The target was a DUF6894 domain-containing protein from Bradyrhizobium.

Target sequence: MQTFYFDRKDGVPIRDRIGKQFSSDAEAIEYSKTLAAHFRKEAPAEPDLAIVVVSESGREIHREPVHPAAIS

Starting nanobody, numbered sequentially along its chain: QVQLVETGGGLVQPGGSLRLSCTASGYTSSNYADNWVRQAPGKGLEWLSGITGSGGKTYYVDSVKGRFTISRDNAKNTLYLQMNSLQPDDTAVYFCARGLKDLPGTALYYWGQGTQVTVSS

The predicted pose of the binder on its target:
């Protein structure tokens, strides 16, 4: 089990201080997609918002856009 | 601007009780999940309890279930943690933290300054 952090970033990063434990990077990355869905419901006016998945050593392993590219 | 302030910490004997308060500035608590988290000396952050913004559903880590009770008074914009049967292992700085409306326990971006709770004879 490792702790992963799910920072939010819209230009300026805001740290997720609590994190969540997963057994693999892949599980943490999958969880970031679940968070993105919650953010879409709660933060509709932030087009550049992303969730940055950070390992407990501080290494960025993934960025999940909250609002995927628009299909016009 | 989100501001959270914890109060109610202090020194208590084993078996004792304390009630912590967390006051949020000037807005509706139903838009956020509120959480209690602690940090024991030399240790990492431990999530303890959360209450959802809608419906007021409550969640607890197993180690405090039955001893700690989270509640919220919307009229006072105040989050509470009633702590009973306190033991020395409960000694920590206790923080309130605020995250997504219906997702307590994760993605906590807004935090208070913390209040010290010490359980010692």
């Amino acid at each position: 089990m490792q702790t992963f952090y799910f920072d939010r970033k819209d230009g300026v990063p805001i740290r997720d201080r609590i994190g969540k434990q997963f057994s693999s990077d892949a599980e943490a990355i999958e969880y970031s997609k679940t968070l993105a869905a919650h953010f879409r419901k709660e933060a509709p006016a932030e087009p550049d918002l992303a969730i940055v998945v950070v390992s407990e050593s501080g290494r960025e392993i993934h960025r999940e856009p909250v609002h995927p590219a628009a299909i016009s | 601007q989100v501001q959270l302030v914890e109060t109610g910490g202090g020194l208590v004997q084993p078996g004792g009780s304390l009630r912590l308060s967390c006051t949020a500035s000037g807005y509706t608590s139903s838009n956020y999940a509120d959480n209690w988290v602690r940090q024991a000396p030399g240790k990492g952050l431990e999530w303890l309890s959360g209450i959802t913004g809608s419906g007021g559903k409550t969640y607890y880590v197993d180690s405090v279930k039955g001893r700690f009770t989270i509640s919220r008074d919307n009229a006072k914009n105040t989050l509470y943690l009633q702590m009973n049967s306190l033991q020395p292992d409960d000694t920590a700085v206790y923080f309130c933290a605020r995250g997504l409306k219906d997702l307590p326990g994760t993605a906590l971006y807004y935090w208070g300054q913390g209040t010290q709770v010490t359980v010692s004879s």

Every structure and outcome here was predicted by computer, and none was measured in a laboratory.

## Round 1: p.Gly55Asp

Binder Gly55, in CDR2, had no lasting contact with the target. Once p.Gly55Asp was introduced, the predicted interaction strengthened, and the variant became the baseline. Asp55 made no stable contact either, although binder Tyr110 now rested against target Ile14. Any benefit was probably indirect.

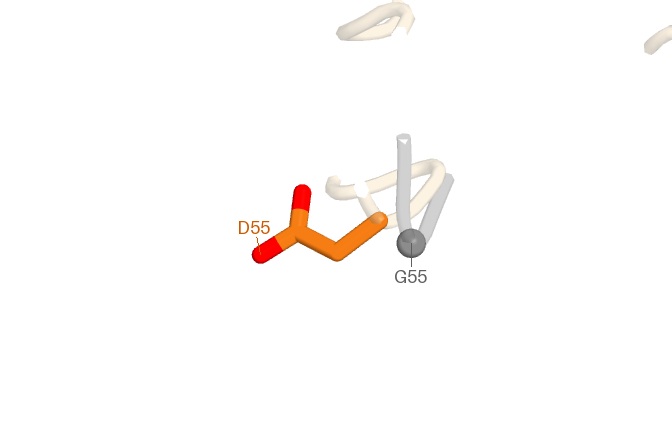
The p.Gly55Asp site, with the old residue gray and the new orange; target residues, blue in close-ups, are too distant to appear. These views use one predicted model apiece and draw its polar contacts as dashes; the description keeps to bonds found in a majority of the models.

## Round 2: p.Leu100Phe

In the binder's CDR3, Leu100 lay against Phe39 and Glu42 on a target helix. Predicted binding under p.Leu100Phe was severely impaired, so leucine stayed. The ring kept both partners and reached target Leu35, but binder Val37 lost target Ile18. The extra bulk may have shifted how the binder sat.

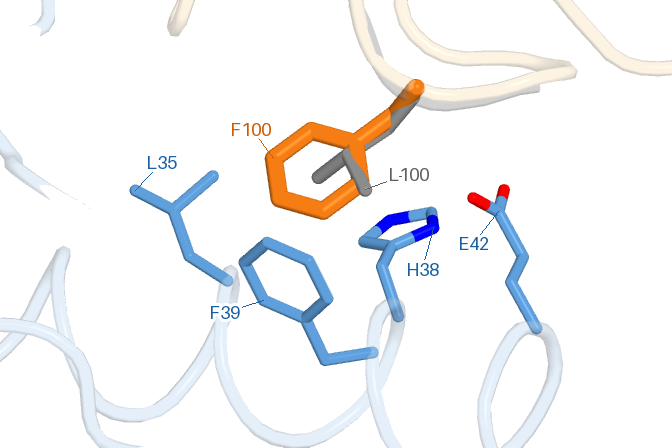
The p.Leu100Phe site with target Leu35, His38, Phe39 and Glu42.

## Round 3: p.Leu108Met

The backbone of CDR3 Leu108 hydrogen-bonded to target Asp16 and the Arg17 backbone, and the residue also touched target Ile18. With p.Leu108Met in place, the binder was predicted to fall far short of the baseline, which stood. The variant could not be positioned reliably. Methionine is hydrophobic too, but its flexible, unbranched chain may have supported this backbone pairing less well.

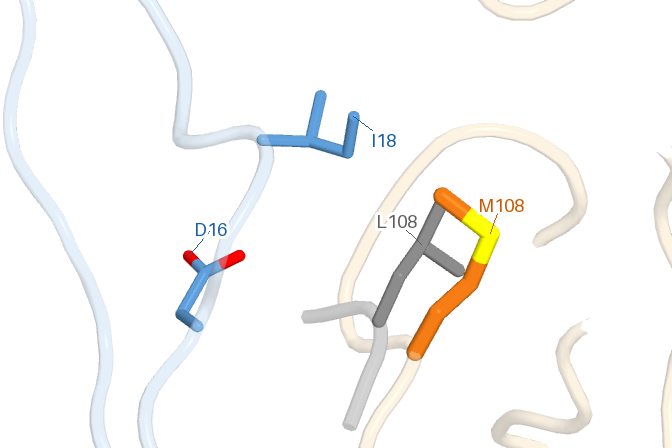
The p.Leu108Met site with target Asp16 and Ile18.

## Round 4: p.Lys101Arg

Lys101 in CDR3 used its backbone to hydrogen-bond with target Glu42. The p.Lys101Arg variant showed improved predicted binding and was carried forward. Arg101 kept the bond and also packed against Glu42. Binder Leu100 gained target His38, while binder Leu45 lost target Arg17. Arginine's broad, positively charged tip plausibly suited the acidic partner.

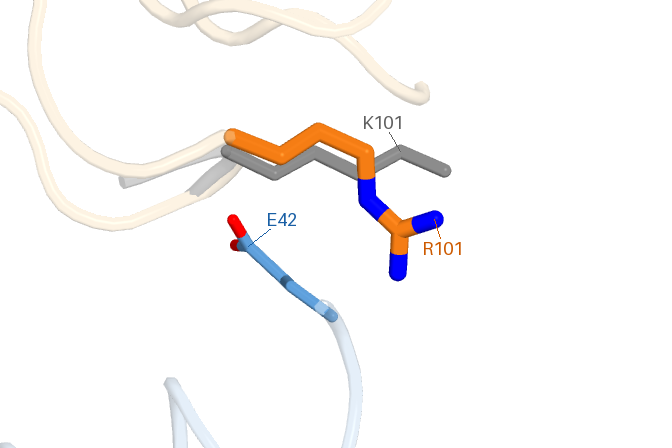
The p.Lys101Arg site with target Glu42.

## Round 5: p.Tyr109Leu

CDR3 Tyr109 hydrogen-bonded to the target's Phe6 backbone and nestled among its Asp7, Arg8, Ile14, Arg15, Asp16 and Phe39. The prediction classed p.Tyr109Leu as strongly affinity-reducing, and it was dropped. No dependable binding arrangement emerged. Leucine probably filled too little of this site, and its side chain cannot donate a hydrogen bond.

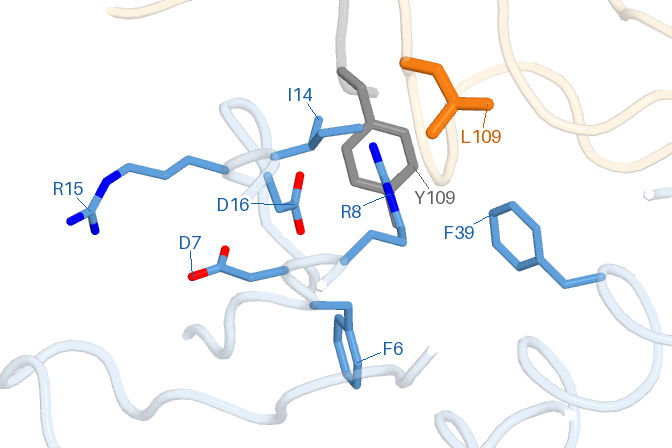
The p.Tyr109Leu site with target Phe6, Asp7, Arg8, Ile14, Arg15, Asp16 and Phe39.

## Round 6: p.Gly53Ser

Gly53 in CDR2 had no consistent partner on the target. Given p.Gly53Ser, the binder was expected to bind far worse than the baseline, so glycine remained. The variant's placement was uncertain, and contacts did not explain the loss. Glycine may have allowed a loop shape that serine disfavors.

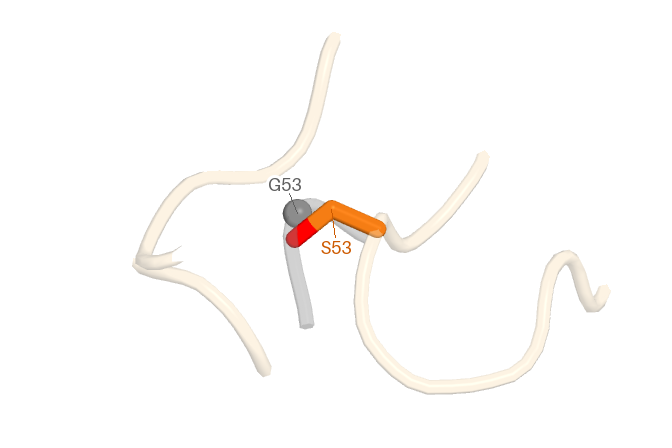
The p.Gly53Ser site, with no target residue near enough to draw.

## Round 7: p.Leu108Arg

This mutation put a charge at binder Leu108, which met target Asp16, Arg17 and Ile18. Once p.Leu108Arg was introduced, the modelled interaction weakened sharply, and the baseline was kept. The complex was too uncertain to assign contacts. Like methionine, arginine may have lacked the compact shape needed beside Ile18.

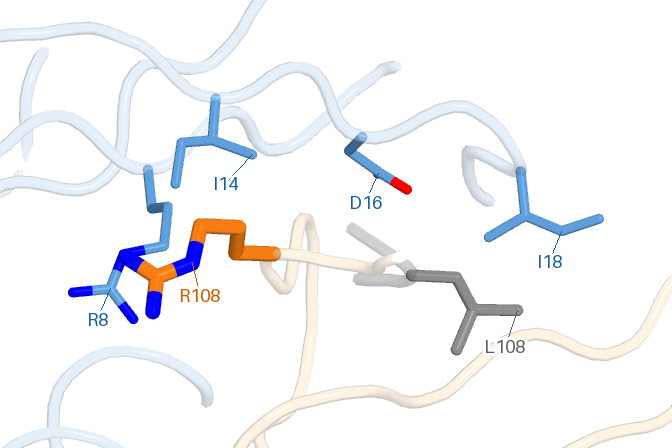
The p.Leu108Arg variant laid onto the earlier design's pose, with target Arg8, Ile14, Asp16 and Ile18.

## Round 8: p.Leu103Gln

CDR3 Leu103 leaned on His38 in the target helix. Computed binding under p.Leu103Gln was greatly impaired, and the mutation was discarded. Gln103 still touched His38 and added a hydrogen bond to it, but binder Leu100 lost that histidine and binder Thr106 lost its hydrogen bond to target Tyr31. The new bond apparently could not repay those losses and the cost of taking an amide out of water.

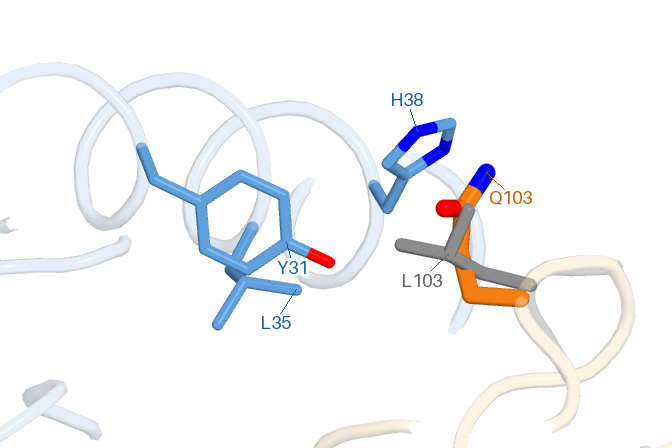
The p.Leu103Gln site with target Tyr31, Leu35 and His38.

## Round 9: p.Arg101Gly

Binder Arg101 held target Glu42 through packing and a backbone hydrogen bond. With p.Arg101Gly in place, the binder greatly underperformed the baseline in the prediction, so arginine stayed. No trustworthy orientation was found. Removing the side chain presumably sacrificed packing and charge attraction, and may have loosened CDR3.

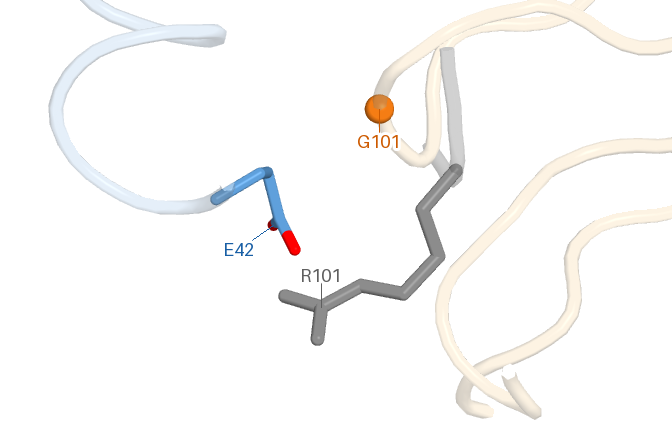
The p.Arg101Gly site with target Glu42.

## Round 10: p.Leu103Phe

An aromatic ring replaced binder Leu103, the neighbor of target His38. The p.Leu103Phe variant showed much reduced predicted binding and was set aside. Phe103 touched target Tyr31, Thr34 and His38, yet binder Leu100 and Arg101 both lost target Glu42. Accommodating the ring likely pulled the adjacent stretch of CDR3 out of position.

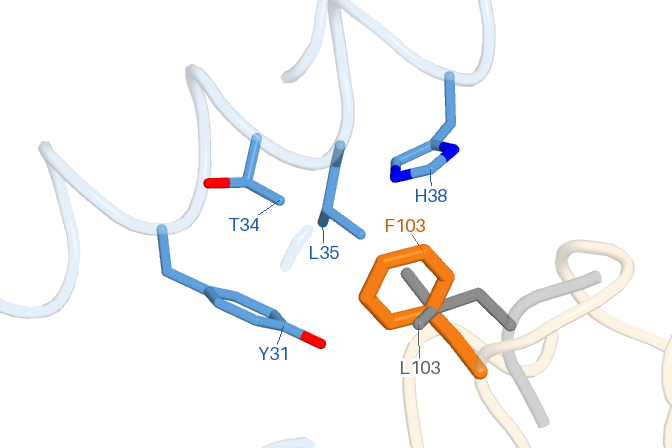
The p.Leu103Phe site with target Tyr31, Thr34, Leu35 and His38.

## Round 11: p.Arg101Tyr

Binder Arg101, the partner of target Glu42, was exchanged for tyrosine. By prediction, p.Arg101Tyr was heavily affinity-reducing, leaving the baseline unchanged. The binder had no credible placement. Together with the glycine result, this suggested that the position needed a long, flexible, positive side chain and that bulk alone was insufficient.

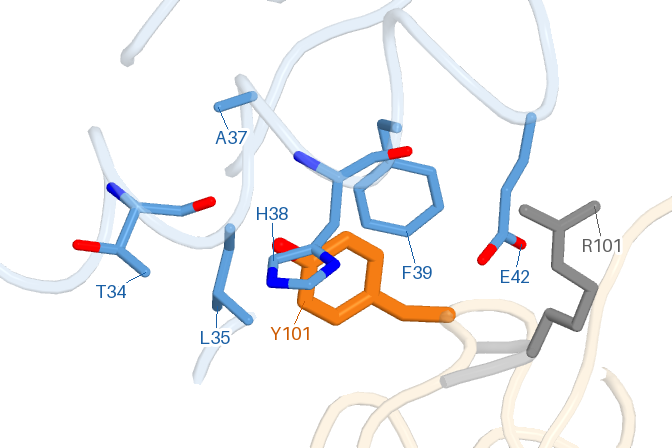
The p.Arg101Tyr variant laid onto the earlier design's pose, with target Thr34, Leu35, Ala37, His38, Phe39 and Glu42.

## Round 12: p.Leu103Thr

Binder Leu103, resting on target His38, gave way to a smaller polar residue. Given p.Leu103Thr, the binder was predicted to bind much worse, and leucine was retained. Its position on the target was unresolved. All three replacements pointed toward a need for a medium-sized aliphatic side chain here.

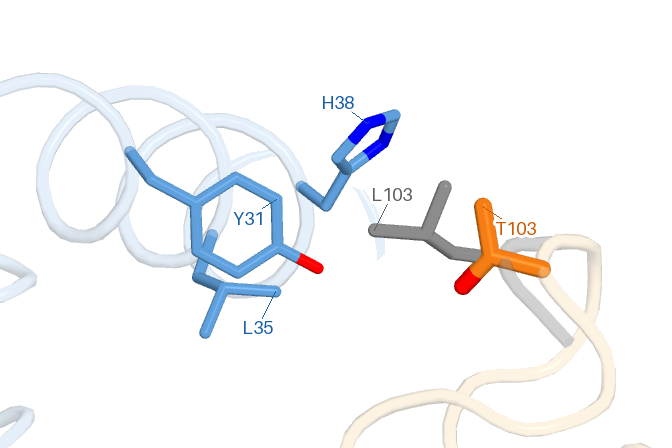
The p.Leu103Thr site with target Tyr31, Leu35 and His38.

## Round 13: p.Leu108Val

This mutation shortened binder Leu108, which paired with the target loop from Asp16 to Ile18. Once p.Leu108Val was introduced, the computed interaction became far weaker, so it was not kept. Val108 retained the Asp16 bond and Ile18 contact but lost the backbone pairing with Arg17.

Binder Thr106 also stopped packing against target Tyr31, although binder Leu45 regained target Arg17 and binder Tyr110 hydrogen-bonded to target Arg8. As with methionine and arginine, the likely problem was a departure from leucine's particular shape.

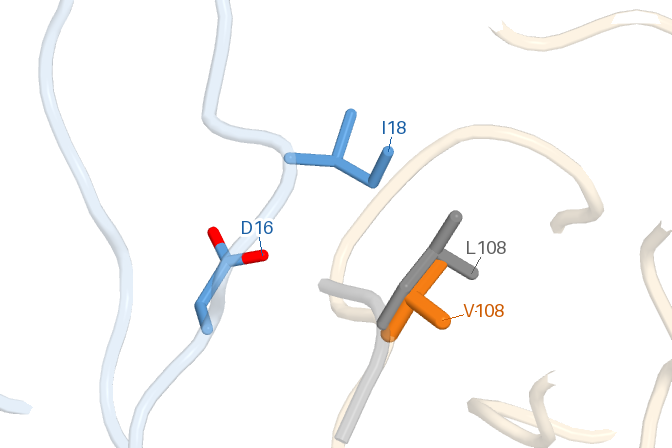
The p.Leu108Val site with target Asp16 and Ile18.

## Round 14: p.Tyr110His

CDR3 Tyr110 sat against target Ile14. Modelled binding under p.Tyr110His was badly impaired, and tyrosine stayed. His110 had no persistent contact, binder Leu108 lost its hydrogen bonds to target Asp16 and Arg17, and binder Arg101 no longer packed against target Glu42. Binder Leu45 did recover target Arg17. The larger tyrosine ring may have braced the neighboring backbone against the target loop.

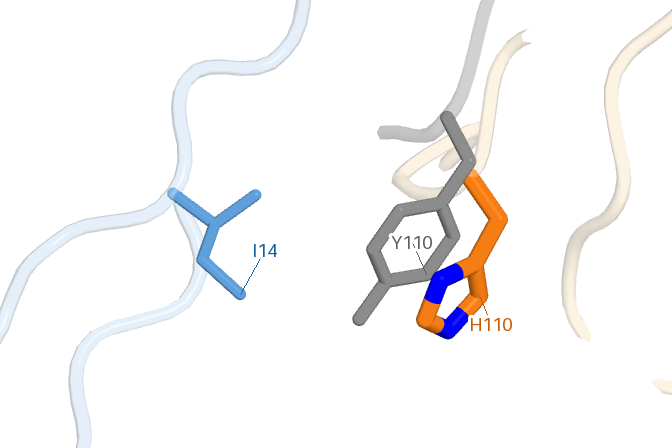
The p.Tyr110His site with target Ile14.

## Round 15: p.Tyr109Trp

Binder Tyr109 bonded to the target's Phe6 backbone and touched its Asp7, Arg8, Ile14, Arg15, Asp16 and Phe39. With p.Tyr109Trp in place, the binder was predicted to outperform the baseline, and it became the new one. Trp109 preserved the hydrogen bond, gave up Asp7 and Arg15, and reached target Ile51.

Binder Tyr110 gained a hydrogen bond to target Arg8 and binder Leu45 returned to target Arg17, while binder Leu100 lost target His38 and Glu42. Unlike leucine, tryptophan offers both an aromatic face and a hydrogen-bond donor, and it probably filled the site more fully than tyrosine.

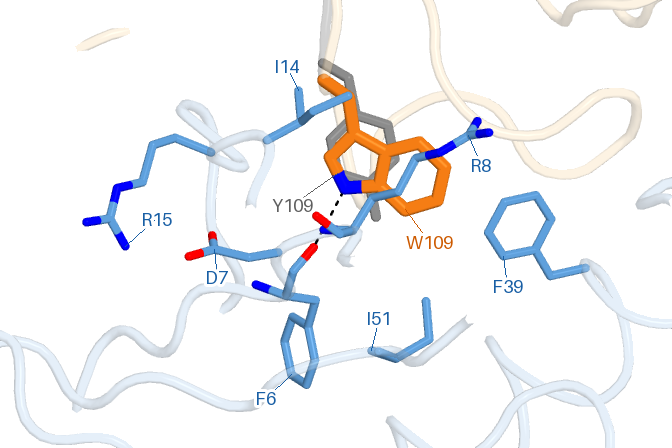
The p.Tyr109Trp site with target Phe6, Asp7, Arg8, Ile14, Arg15, Phe39 and Ile51.

## Round 16: p.Thr106Arg

CDR3 Thr106 touched and hydrogen-bonded to target Tyr31. The p.Thr106Arg variant showed steeply reduced predicted binding and was rejected. Arg106 lost Tyr31 and lay near target Lys20, while binder Ala107 left target Leu35. Repulsion between the positive charges probably compounded the lost contacts.

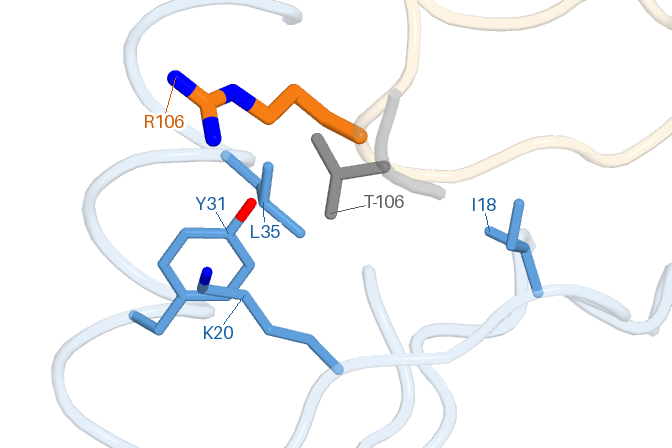
The p.Thr106Arg site with target Ile18, Lys20, Tyr31 and Leu35.

## Round 17: p.Asp102Gly

CDR3 Asp102 only grazed target Glu42. The prediction marked p.Asp102Gly as affinity-reducing, so aspartate remained. Gly102 made no sustained contact. So marginal a lost contact hardly explained the result, though glycine may have made the loop too flexible.

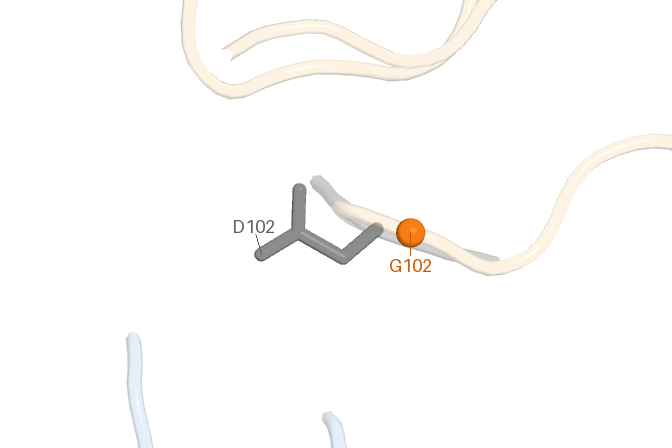
The p.Asp102Gly site, with no target residue within drawing range.

## What the predictions favored

The best design combined p.Gly55Asp, p.Lys101Arg and p.Tyr109Trp. It was predicted to bind far better than the starting nanobody, with a confidently modelled interface.

Final sequence: QVQLVETGGGLVQPGGSLRLSCTASGYTSSNYADNWVRQAPGKGLEWLSGITGSDGKTYYVDSVKGRFTISRDNAKNTLYLQMNSLQPDDTAVYFCARGLRDLPGTALWYWGQGTQVTVSS

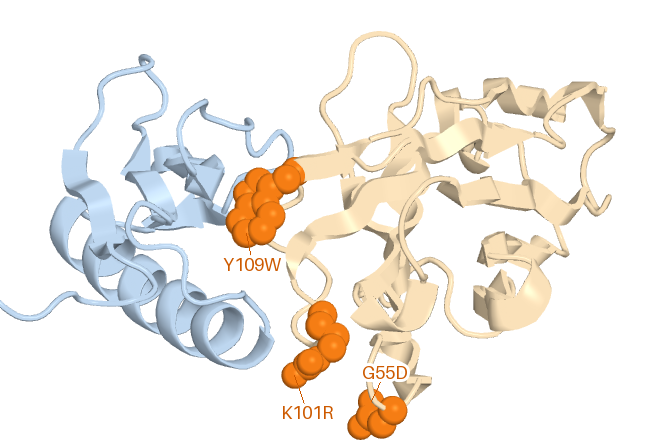
The whole final complex, with the target pale blue, the binder pale orange and the side chains that differ from the start as orange spheres.

The predictions favored an interface carried by CDR3. Binder position 109 needed a large aromatic residue able to hydrogen-bond to the target's Phe6 backbone, with tryptophan the best tried. Leucine at 108 and tyrosine at 110 appeared to secure the target loop from Ile14 to Ile18, which framework residues Val37, Leu45 and Trp111 also contacted.

Along the target helix, the preferred binder residues were leucines at 100 and 103 against target Phe39 and His38, arginine at 101 beside target Glu42, and a small hydrogen-bonding threonine at 106 for target Tyr31. With little or no direct contact, binder Gly53, Asp55 and Asp102 were also preferred over the alternatives tried.

The predictions argued against enlarging the interface leucines into rings, reshaping them or making them polar, as well as against stripping CDR3 side chains to glycine or placing positive charge near target Lys20. A new contact was no guarantee of improvement, especially when existing hydrogen bonds were lost along the way.